Substitutions in a nanobody designed against CheY

The target, the chemotaxis protein CheY from Bacteroidota: MKSKHLLIVDDEPAILKLLQFILSKDYTVTLKNNGLEAVLWLEEGNKPDLIILDINMPYFNGQEFFKSLKVSGLFQEIPVIILTGHTDIDQLKADLQFPVAAIIPKPFNPSILQNAVKSFARSRSEIF

The starting nanobody: QVQLQESGGGLVQAGGSLRLSCAKSGRDFSFKYMGWFRQAPGKEREFVAAINLEGGIANYADSVKGRFTILRDKGMNTAYLQMNSLEPEDTAVYYCAAIRLLGRTNQRNAFWGQGTQVTVSS

A model of the two together, with the target as the first chain:
């Protein structure tokens, strides 16, 4: 059985290193420190089981990216966990216009993030 | 279909400068970002720089910050990479890329150029 594949998009190198450290033991992890690279990776035919997305990247519109995933026939079923520095989560939910798997404020508790990933990137078992 | 054409590569001495250009064909305003990647022999392709075409906000790999500058023209058809203080480890094939945001499955949203060689001699 292969581990689930996570795509992580965040422009902060410290966050990417932390997430790699806590998640790579149980998951295949692809890190992208910019949204351009994330879109290119998806368009090359890669399909992750879950996306962790920083919505607050100053040079890449994370909200537009999220919405583009959710209108895409290839990617709309992939759960998205959003990391955010926003203080008004209800306003963010309204602005996103689509359901998210989870919204996790920064700074985040690693255990809360790991549990959200486990909940939404569960392994599928085959029944014999 | 959209095509990307890189130019401006070549051979340069360490400490020198080059400017790369990447022009995209057509008048397609749906593109949001352009950027540069590079691949040295025996290494994986790595990110160099990207620019938001609407706002002009740029992002750089740590290895090129302060030395490289990405720019775009106001027509949003061309991105440039100004490379200063070049080092031998900057030697690579440089690829331009452009994206729309994601869309329907029958629409291509990401495009690559053919690449241009940059060689920095010590």
């Amino acid at each position: 059985m292969k581990s689930k594949h996570l795509l992580i998009v965040d422009d902060e190198p410290a966050i990417l290193k932390l997430l790699q450290f806590i998640l790579s033991k149980d998951y295949t992890v692809t890190l992208k420190n910019n949204g351009l690279e994330a879109v290119l990776w998806l368009e090359e035919g890669n399909k992750p089981d879950l996306i962790i997305l920083d919505i607050n990247m100053p040079y890449f519109n994370g909200q537009e990216f999220f919405k583009s995933l959710k209108v895409s026939g290839l990617f709309q079923e992939i759960p998205v966990i959003i990391l955010t520095g926003h203080t008004d989560i209800d306003q963010l939910k309204a602005d996103l216009q689509f359901p998210v798997a989870a919204i996790i404020p920064k700074p985040f508790n690693p255990s809360i993030l790991q549990n959200a990933v486990k909940s939404f990137a569960r392994s599928r078992s085959e029944i014999f | 279909q959209v095509q990307l054409q890189e130019s401006g590569g070549g051979l340069v001495q360490a400490g020198g400068s080059l400017r790369l250009s990447c022009a995209k064909s057509g008048r397609d305003f749906s593109f949001k970002y352009m950027g540069w990647f590079r691949q040295a022999p025996g290494k994986e392709r790595e990110f160099v720089a990207a620019i938001n075409l609407e706002g002009g906000i740029a992002n750089y790999a740590d290895s090129v910050k302060g030395r490289f500058t990405i720019l775009r023209d106001k027509g949003m058809n061309t991105a440039y990479l100004q490379m200063n203080s070049l080092e031998p480890e900057d030697t690579a094939v440089y690829y331009c890329a452009a994206i729309r945001l994601l869309g329907r499955t029958n629409q291509r949203n990401a495009f690559w150029g053919q690449g241009t060689q940059v060689t920095v001699s010590s």

The site on the target combined helical surface, including hydrophobic Leu36, Val39 and Leu40 and acidic Glu43, with a loop carrying Tyr59 and Phe60. The nanobody met it with its three CDR loops and part of its framework. Residues are numbered sequentially along each chain, not by an antibody scheme. All structures and outcomes here were computed and judged at the interface, and none was measured. Each mutant was made from, and compared with, the best design so far, called the working design.

The first mutant, N52D/N59G, altered CDR2, where Asn59 lay against the target's Tyr59 and Asn52 grazed it. It was predicted to bind worse. Gly59 hardly reached the ring, and although the binder's Tyr33 and Ala50 now met it, CDR3 lost a hydrogen bond to the target's Ser72. Removing a side chain probably left the tyrosine less well supported.

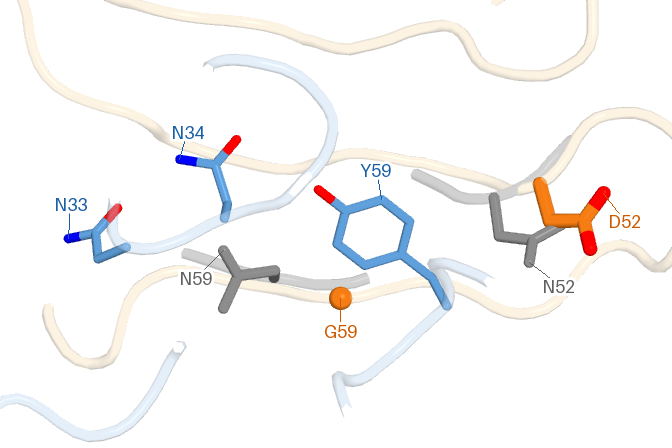
N59G and N52D near the target's Asn34 and Tyr59, with old side chains gray, new ones orange and target residues blue. The close-ups each come from a single predicted structure, whose polar contacts are dashed; some don't hold up in repeat predictions, and the text doesn't count them.

G35R/I57L/T105A touched all three loops. Gly35 had sat just within reach of the target's Leu36, Ile57 against its Tyr59, and Thr105 against Gly73 and Leu74. The mutant was far inferior by the score and could not be placed reliably on the target. One plausible cause is that a long, charged arginine had no room beside hydrophobic Leu36.

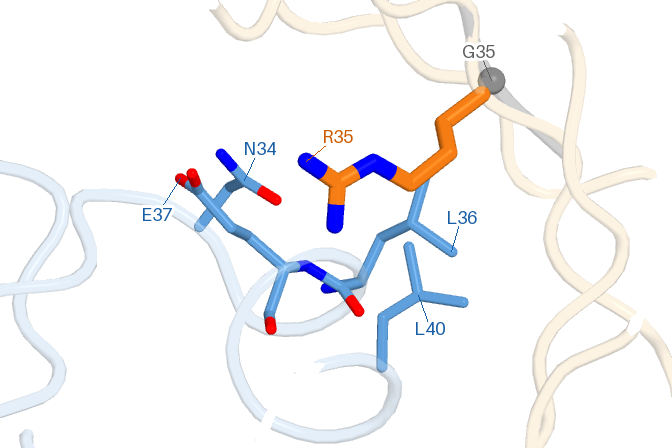
G35R laid onto the earlier design's pose, with the target's Asn34, Leu36, Glu37 and Leu40.

In N52G/Q107E/N109S, the best-connected residue replaced was Asn109 of CDR3, which hydrogen-bonded to the target's Glu43 through both backbone and side chain. Gln107 brushed that glutamate, and Asn52 brushed Tyr59. The combination was computed to be unfavorable. Ser109 kept only the backbone bond, while Gly52 and Glu107 made no lasting contact. A weaker hold on Glu43, with a new negative charge nearby, may explain the decline.

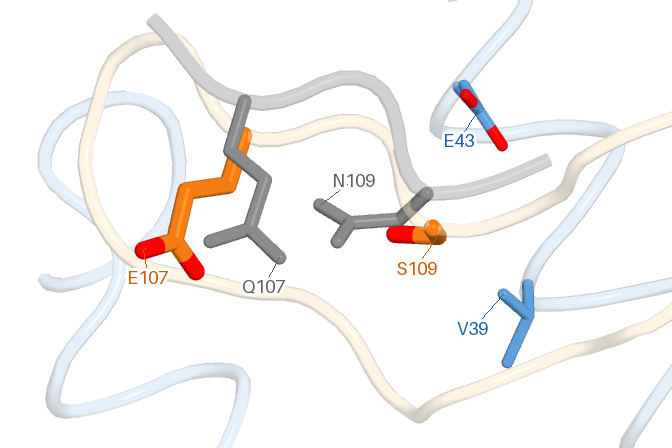
N109S and Q107E beside the target's Val39 and Glu43.

N52V/L101A/G103D replaced the peripheral Asn52 and two CDR3 residues: Leu101, which rested on the target's Phe60 and Glu64, and Gly103, whose backbone bonded to Ser72. Predicted binding was much worse, and the complex had no dependable arrangement. Alanine would strip away hydrophobic surface, and aspartate might restrict a turn that relied on glycine's flexibility.

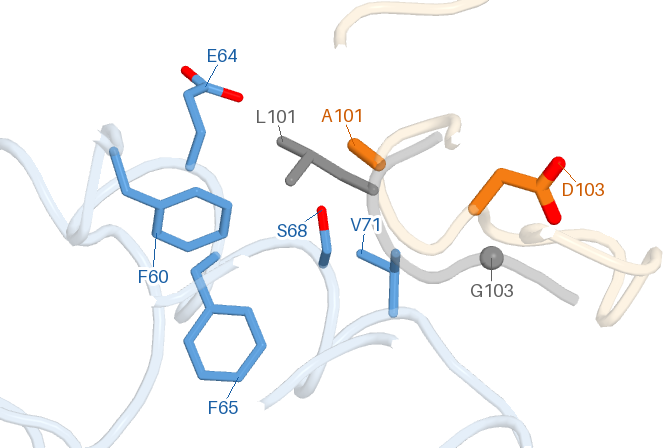
L101A and G103D among the target's Phe60, Glu64, Phe65, Ser68 and Val71.

N109P/A110Y changed two CDR3 neighbors facing the target's Glu43, which Asn109 hydrogen-bonded and Ala110 leaned on. This mutant was superior by the score and became the working design. Pro109 gave up the hydrogen bonds but lay against the target's Val39 and Glu43. Tyr110 covered Val39, Leu40 and Glu43, bonded to the backbone of Leu36, and used its own backbone to bond to Glu43. The pair probably buried more of the helix while keeping a polar partner for the glutamate.

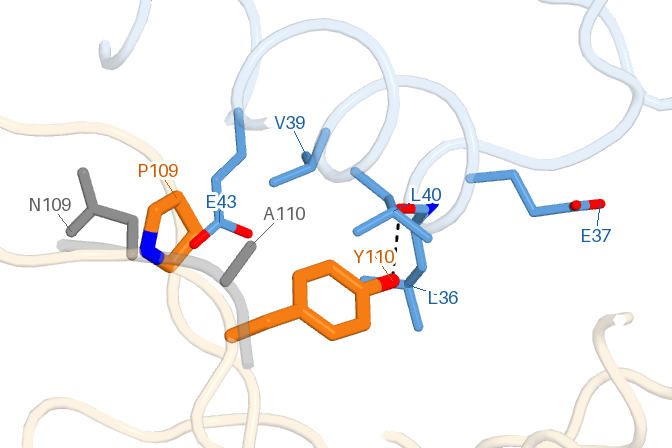
A110Y and N109P against the target's Leu36, Glu37, Val39, Leu40 and Glu43.

Next came L101F/G103V. Leu101 had contacted the target's Phe60 and Glu64, while Gly103 now only skimmed Val71 and Ser72. The pair was computed to be strongly unfavorable, and the binding mode became uncertain. The larger ring may not have fitted, or branched valine may have strained the turn.

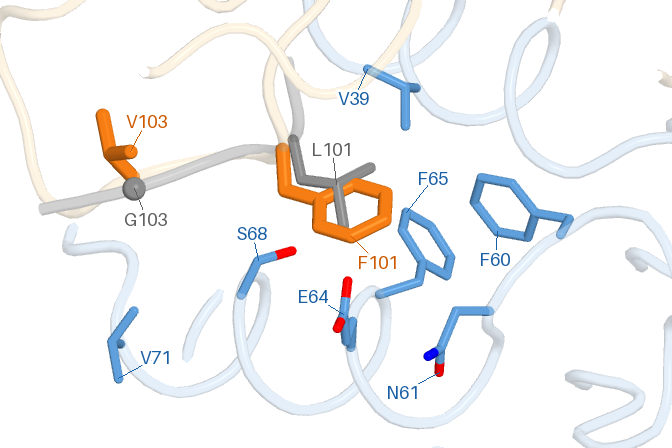
L101F and G103V near the target's Phe60, Glu64, Phe65, Ser68 and Val71.

Y33F/A58V removed the hydroxyl of CDR1's Tyr33, a residue that lay on the target's Leu36 and Phe60 and hydrogen-bonded to the backbone of Asn61. Ala58 had only faint contact with the target's Tyr59. The mutant was predicted to bind far worse. Phe33 kept the ring contacts without the bond, Val58 stayed marginal, and Tyr110 lost its backbone bond to the target's Glu43. The hydroxyl was probably an anchor, though valine may have contributed to the loss.

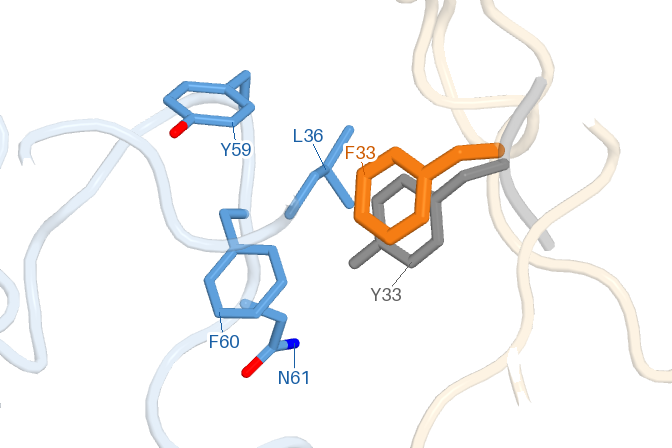
Y33F with the target's Leu36, Tyr59, Phe60 and Asn61.

A58G/P109E replaced that same marginal alanine and the proline lying on the target's Val39 and Glu43. By the score it was greatly inferior, with no trustworthy placement. A glutamate at 109 would face the like charge of Glu43, making repulsion a reasonable suspicion.

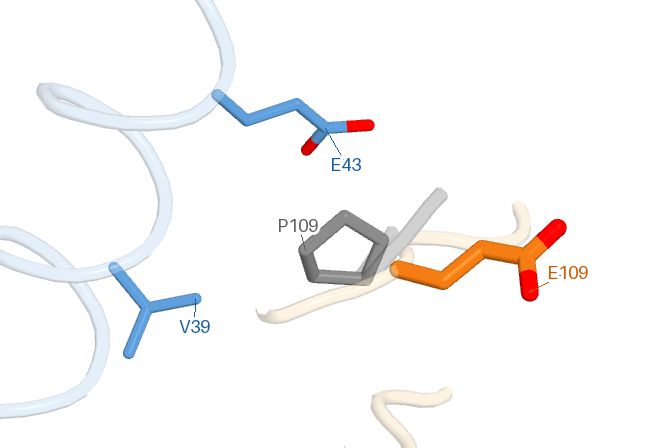
P109E laid onto the earlier design's pose, beside the target's Val39 and Glu43.

I57V/P109G trimmed Ile57, which touched the target's Pro58 and Tyr59, and again replaced the proline next to Val39 and Glu43. The result was computed to be highly unfavorable. Val57 reached only Tyr59. Gly109 made a backbone bond to Glu43, but Tyr110 lost its own, along with its contact with Val39. Exchanging rigid proline for flexible glycine may have loosened this stretch of CDR3.

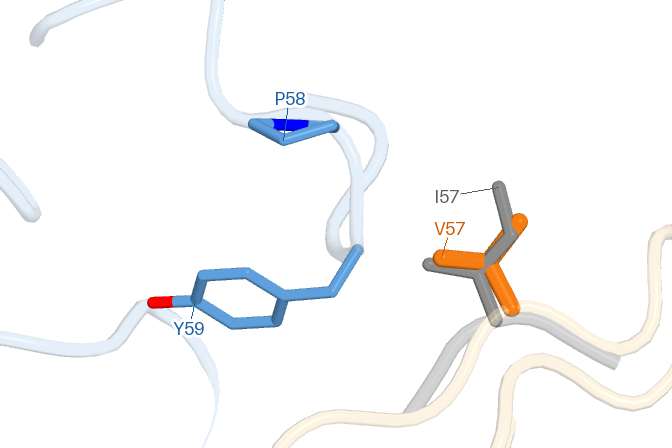
I57V beside the target's Pro58 and Tyr59.

L102F/Y110S enlarged one CDR3 side chain and shrank another. Leu102 had sat among the target's Ser68, Leu69 and Phe75, and Tyr110 had spread across Val39, Leu40 and Glu43. Binding was predicted to be better, and both substitutions were carried forward. Phe102 kept the leucine's partners and added Val39, Leu42 and Phe65, while Ser110 hydrogen-bonded to Glu43. The ring seems to have filled a hydrophobic pocket between helices more completely, perhaps offsetting the surface lost with the tyrosine.

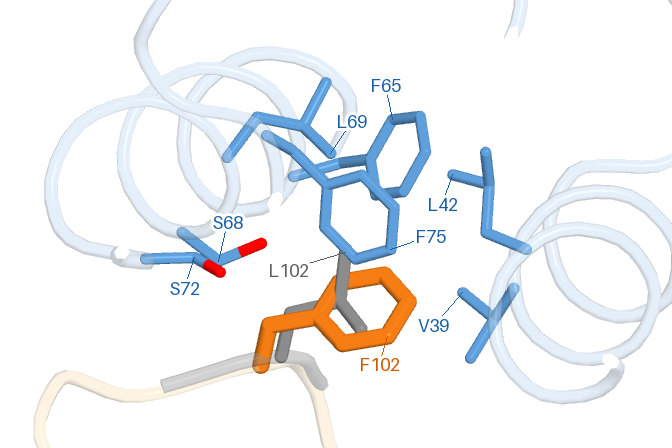
L102F among the target's Val39, Leu42, Phe65, Ser68, Leu69 and Phe75.

Y33P/I57E replaced the tyrosine that engaged the target's Leu36, Phe60 and Asn61, and the isoleucine on its Pro58 and Tyr59. The mutant proved far inferior by the score, and its position on the target was unresolved. Proline offers neither an aromatic ring nor a hydroxyl, and glutamate would bring charge to a largely nonpolar spot, so either could have been responsible.

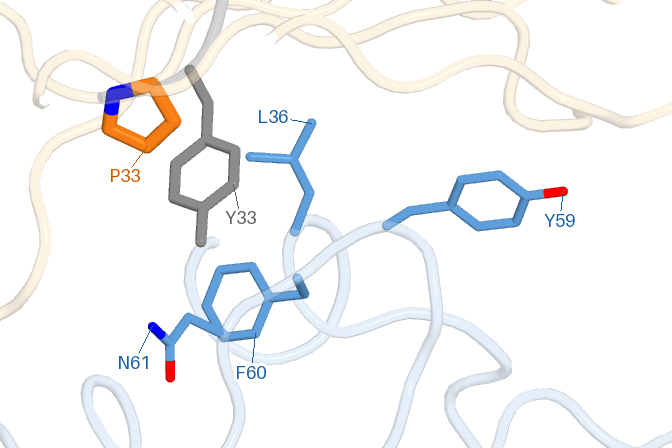
Y33P with the target's Leu36, Tyr59, Phe60 and Asn61.

G103R/S110R put arginines in place of the glycine near the target's Val71 and Ser72 and the serine bonded to its Glu43. It was predicted to bind much worse. Arg110 did form a salt bridge with Glu43 and touch Leu40, but Arg103 only grazed Ser72. Elsewhere, the binder's Asn52 lost a bond to the backbone of the target's Tyr59, and Leu101 left Ser68. The bulky side chains may have disturbed the fit more than the charge pair could repay.

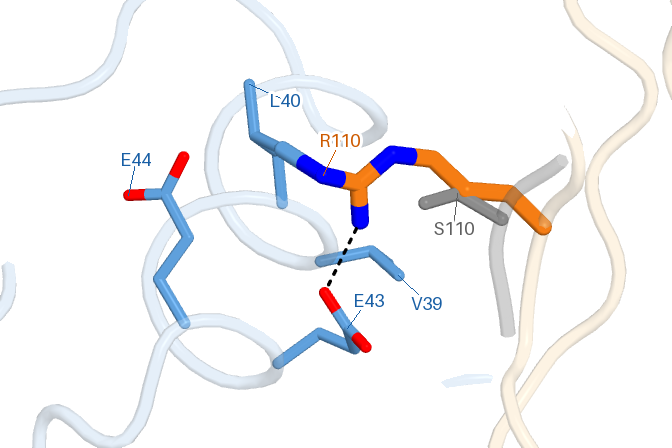
S110R with the target's Val39, Leu40, Glu43 and Glu44.

I57G/S110G removed the side chain resting on the target's Pro58 and Tyr59 and the one bonded to its Glu43. This was computed to be very unfavorable. Both glycines made only glancing contact, and the binder's Tyr33 came away from the target's Leu36. Two interactions had probably been given up with too little in return.

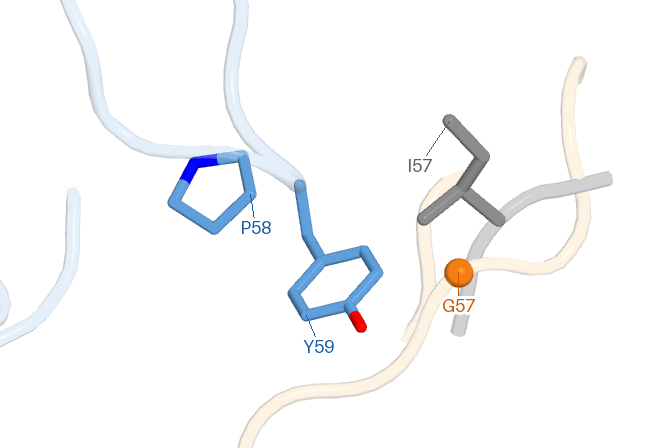
I57G beside the target's Pro58 and Tyr59.

E54D/I57G/N59F reshaped CDR2. Glu54 had made no consistent contact, Ile57 had touched the target's Pro58 and Tyr59, and Asn59 had touched Tyr59 alone. The mutant was superior by the score and became the working design. Phe59 reached the target's Leu36, Tyr59 and Phe60, and framework Phe47 gained a backbone bond to Glu37. Gly57 contributed little contact, and Asp54 sat near the like-charged Glu64 of the target. The new ring is the likeliest source of the gain, possibly with glycine making room, but none of these substitutions was tested alone.

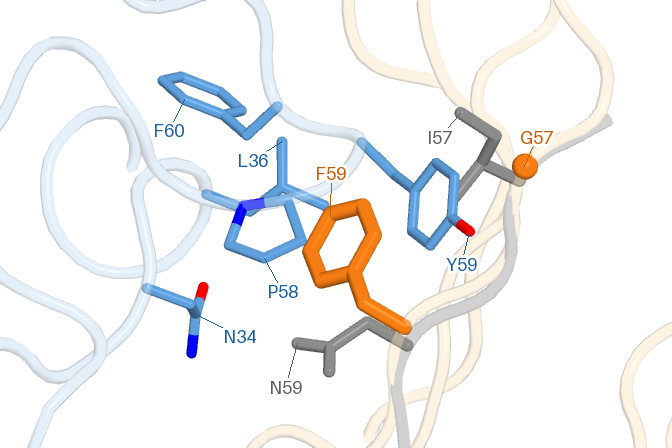
N59F and I57G with the target's Asn34, Leu36, Pro58, Tyr59 and Phe60.

G57S/S110T slightly enlarged the glycine at the edge of the target's Tyr59 and the serine bonded to its Glu43. Predicted binding was worse. Ser57 remained marginal, Thr110 kept the bond and added contact with Leu40, and the binder's Phe47 lost touch with the target's Asn34. These small shifts do not clearly explain the result.

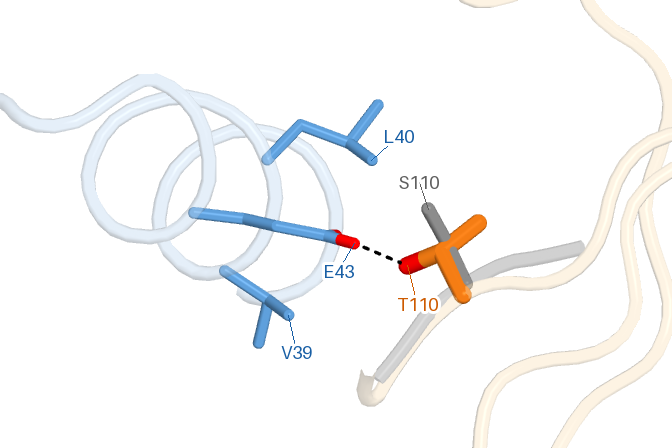
S110T beside the target's Val39, Leu40 and Glu43.

The best design overall carried E54D/I57G/N59F/L102F/N109P/A110S relative to the start. It was far superior to the starting nanobody by the score, and its interface was predicted with confidence.

Its sequence: QVQLQESGGGLVQAGGSLRLSCAKSGRDFSFKYMGWFRQAPGKEREFVAAINLDGGGAFYADSVKGRFTILRDKGMNTAYLQMNSLEPEDTAVYYCAAIRLFGRTNQRPSFWGQGTQVTVSS

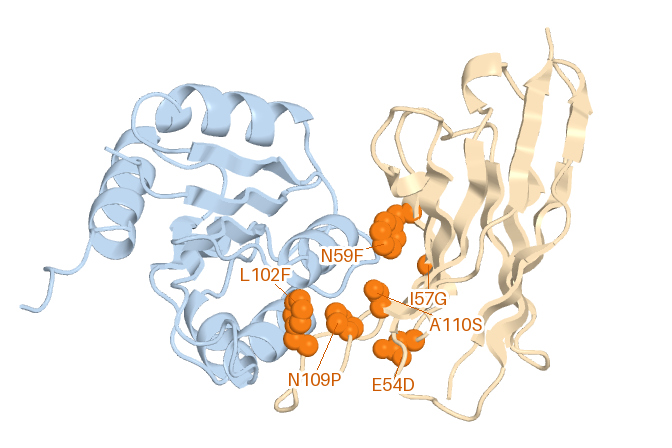
The final complex, with the target pale blue, the binder pale orange and side chains that differ from the start as orange spheres.

The predictions favor a binder that covers this target's hydrophobic patches with well-fitted rings: phenylalanine at 102 in the pocket of Val39, Leu42, Leu69 and Phe75, and phenylalanine at 59 against Leu36, Tyr59 and Phe60. They favor tyrosine at 33, whose hydroxyl can reach the backbone of the target's Asn61, with leucine kept at 101 and glycine at 103. Facing the target's Val39 and Glu43, they favor proline at 109 followed by a hydrogen-bonding residue, serine in the best design. Around this core, the binder's Phe37 and Trp112 covered the target's Leu40, and its Lys32 and Arg45 paired with Glu64 and Glu44.

The predictions argue against acidic residues near the target's Glu43, bulk at binder positions 35 and 103, and removing side chains without replacing their contacts. A new salt bridge was no guarantee of improvement. Because every mutant combined substitutions, these preferences remain inferences about individual positions.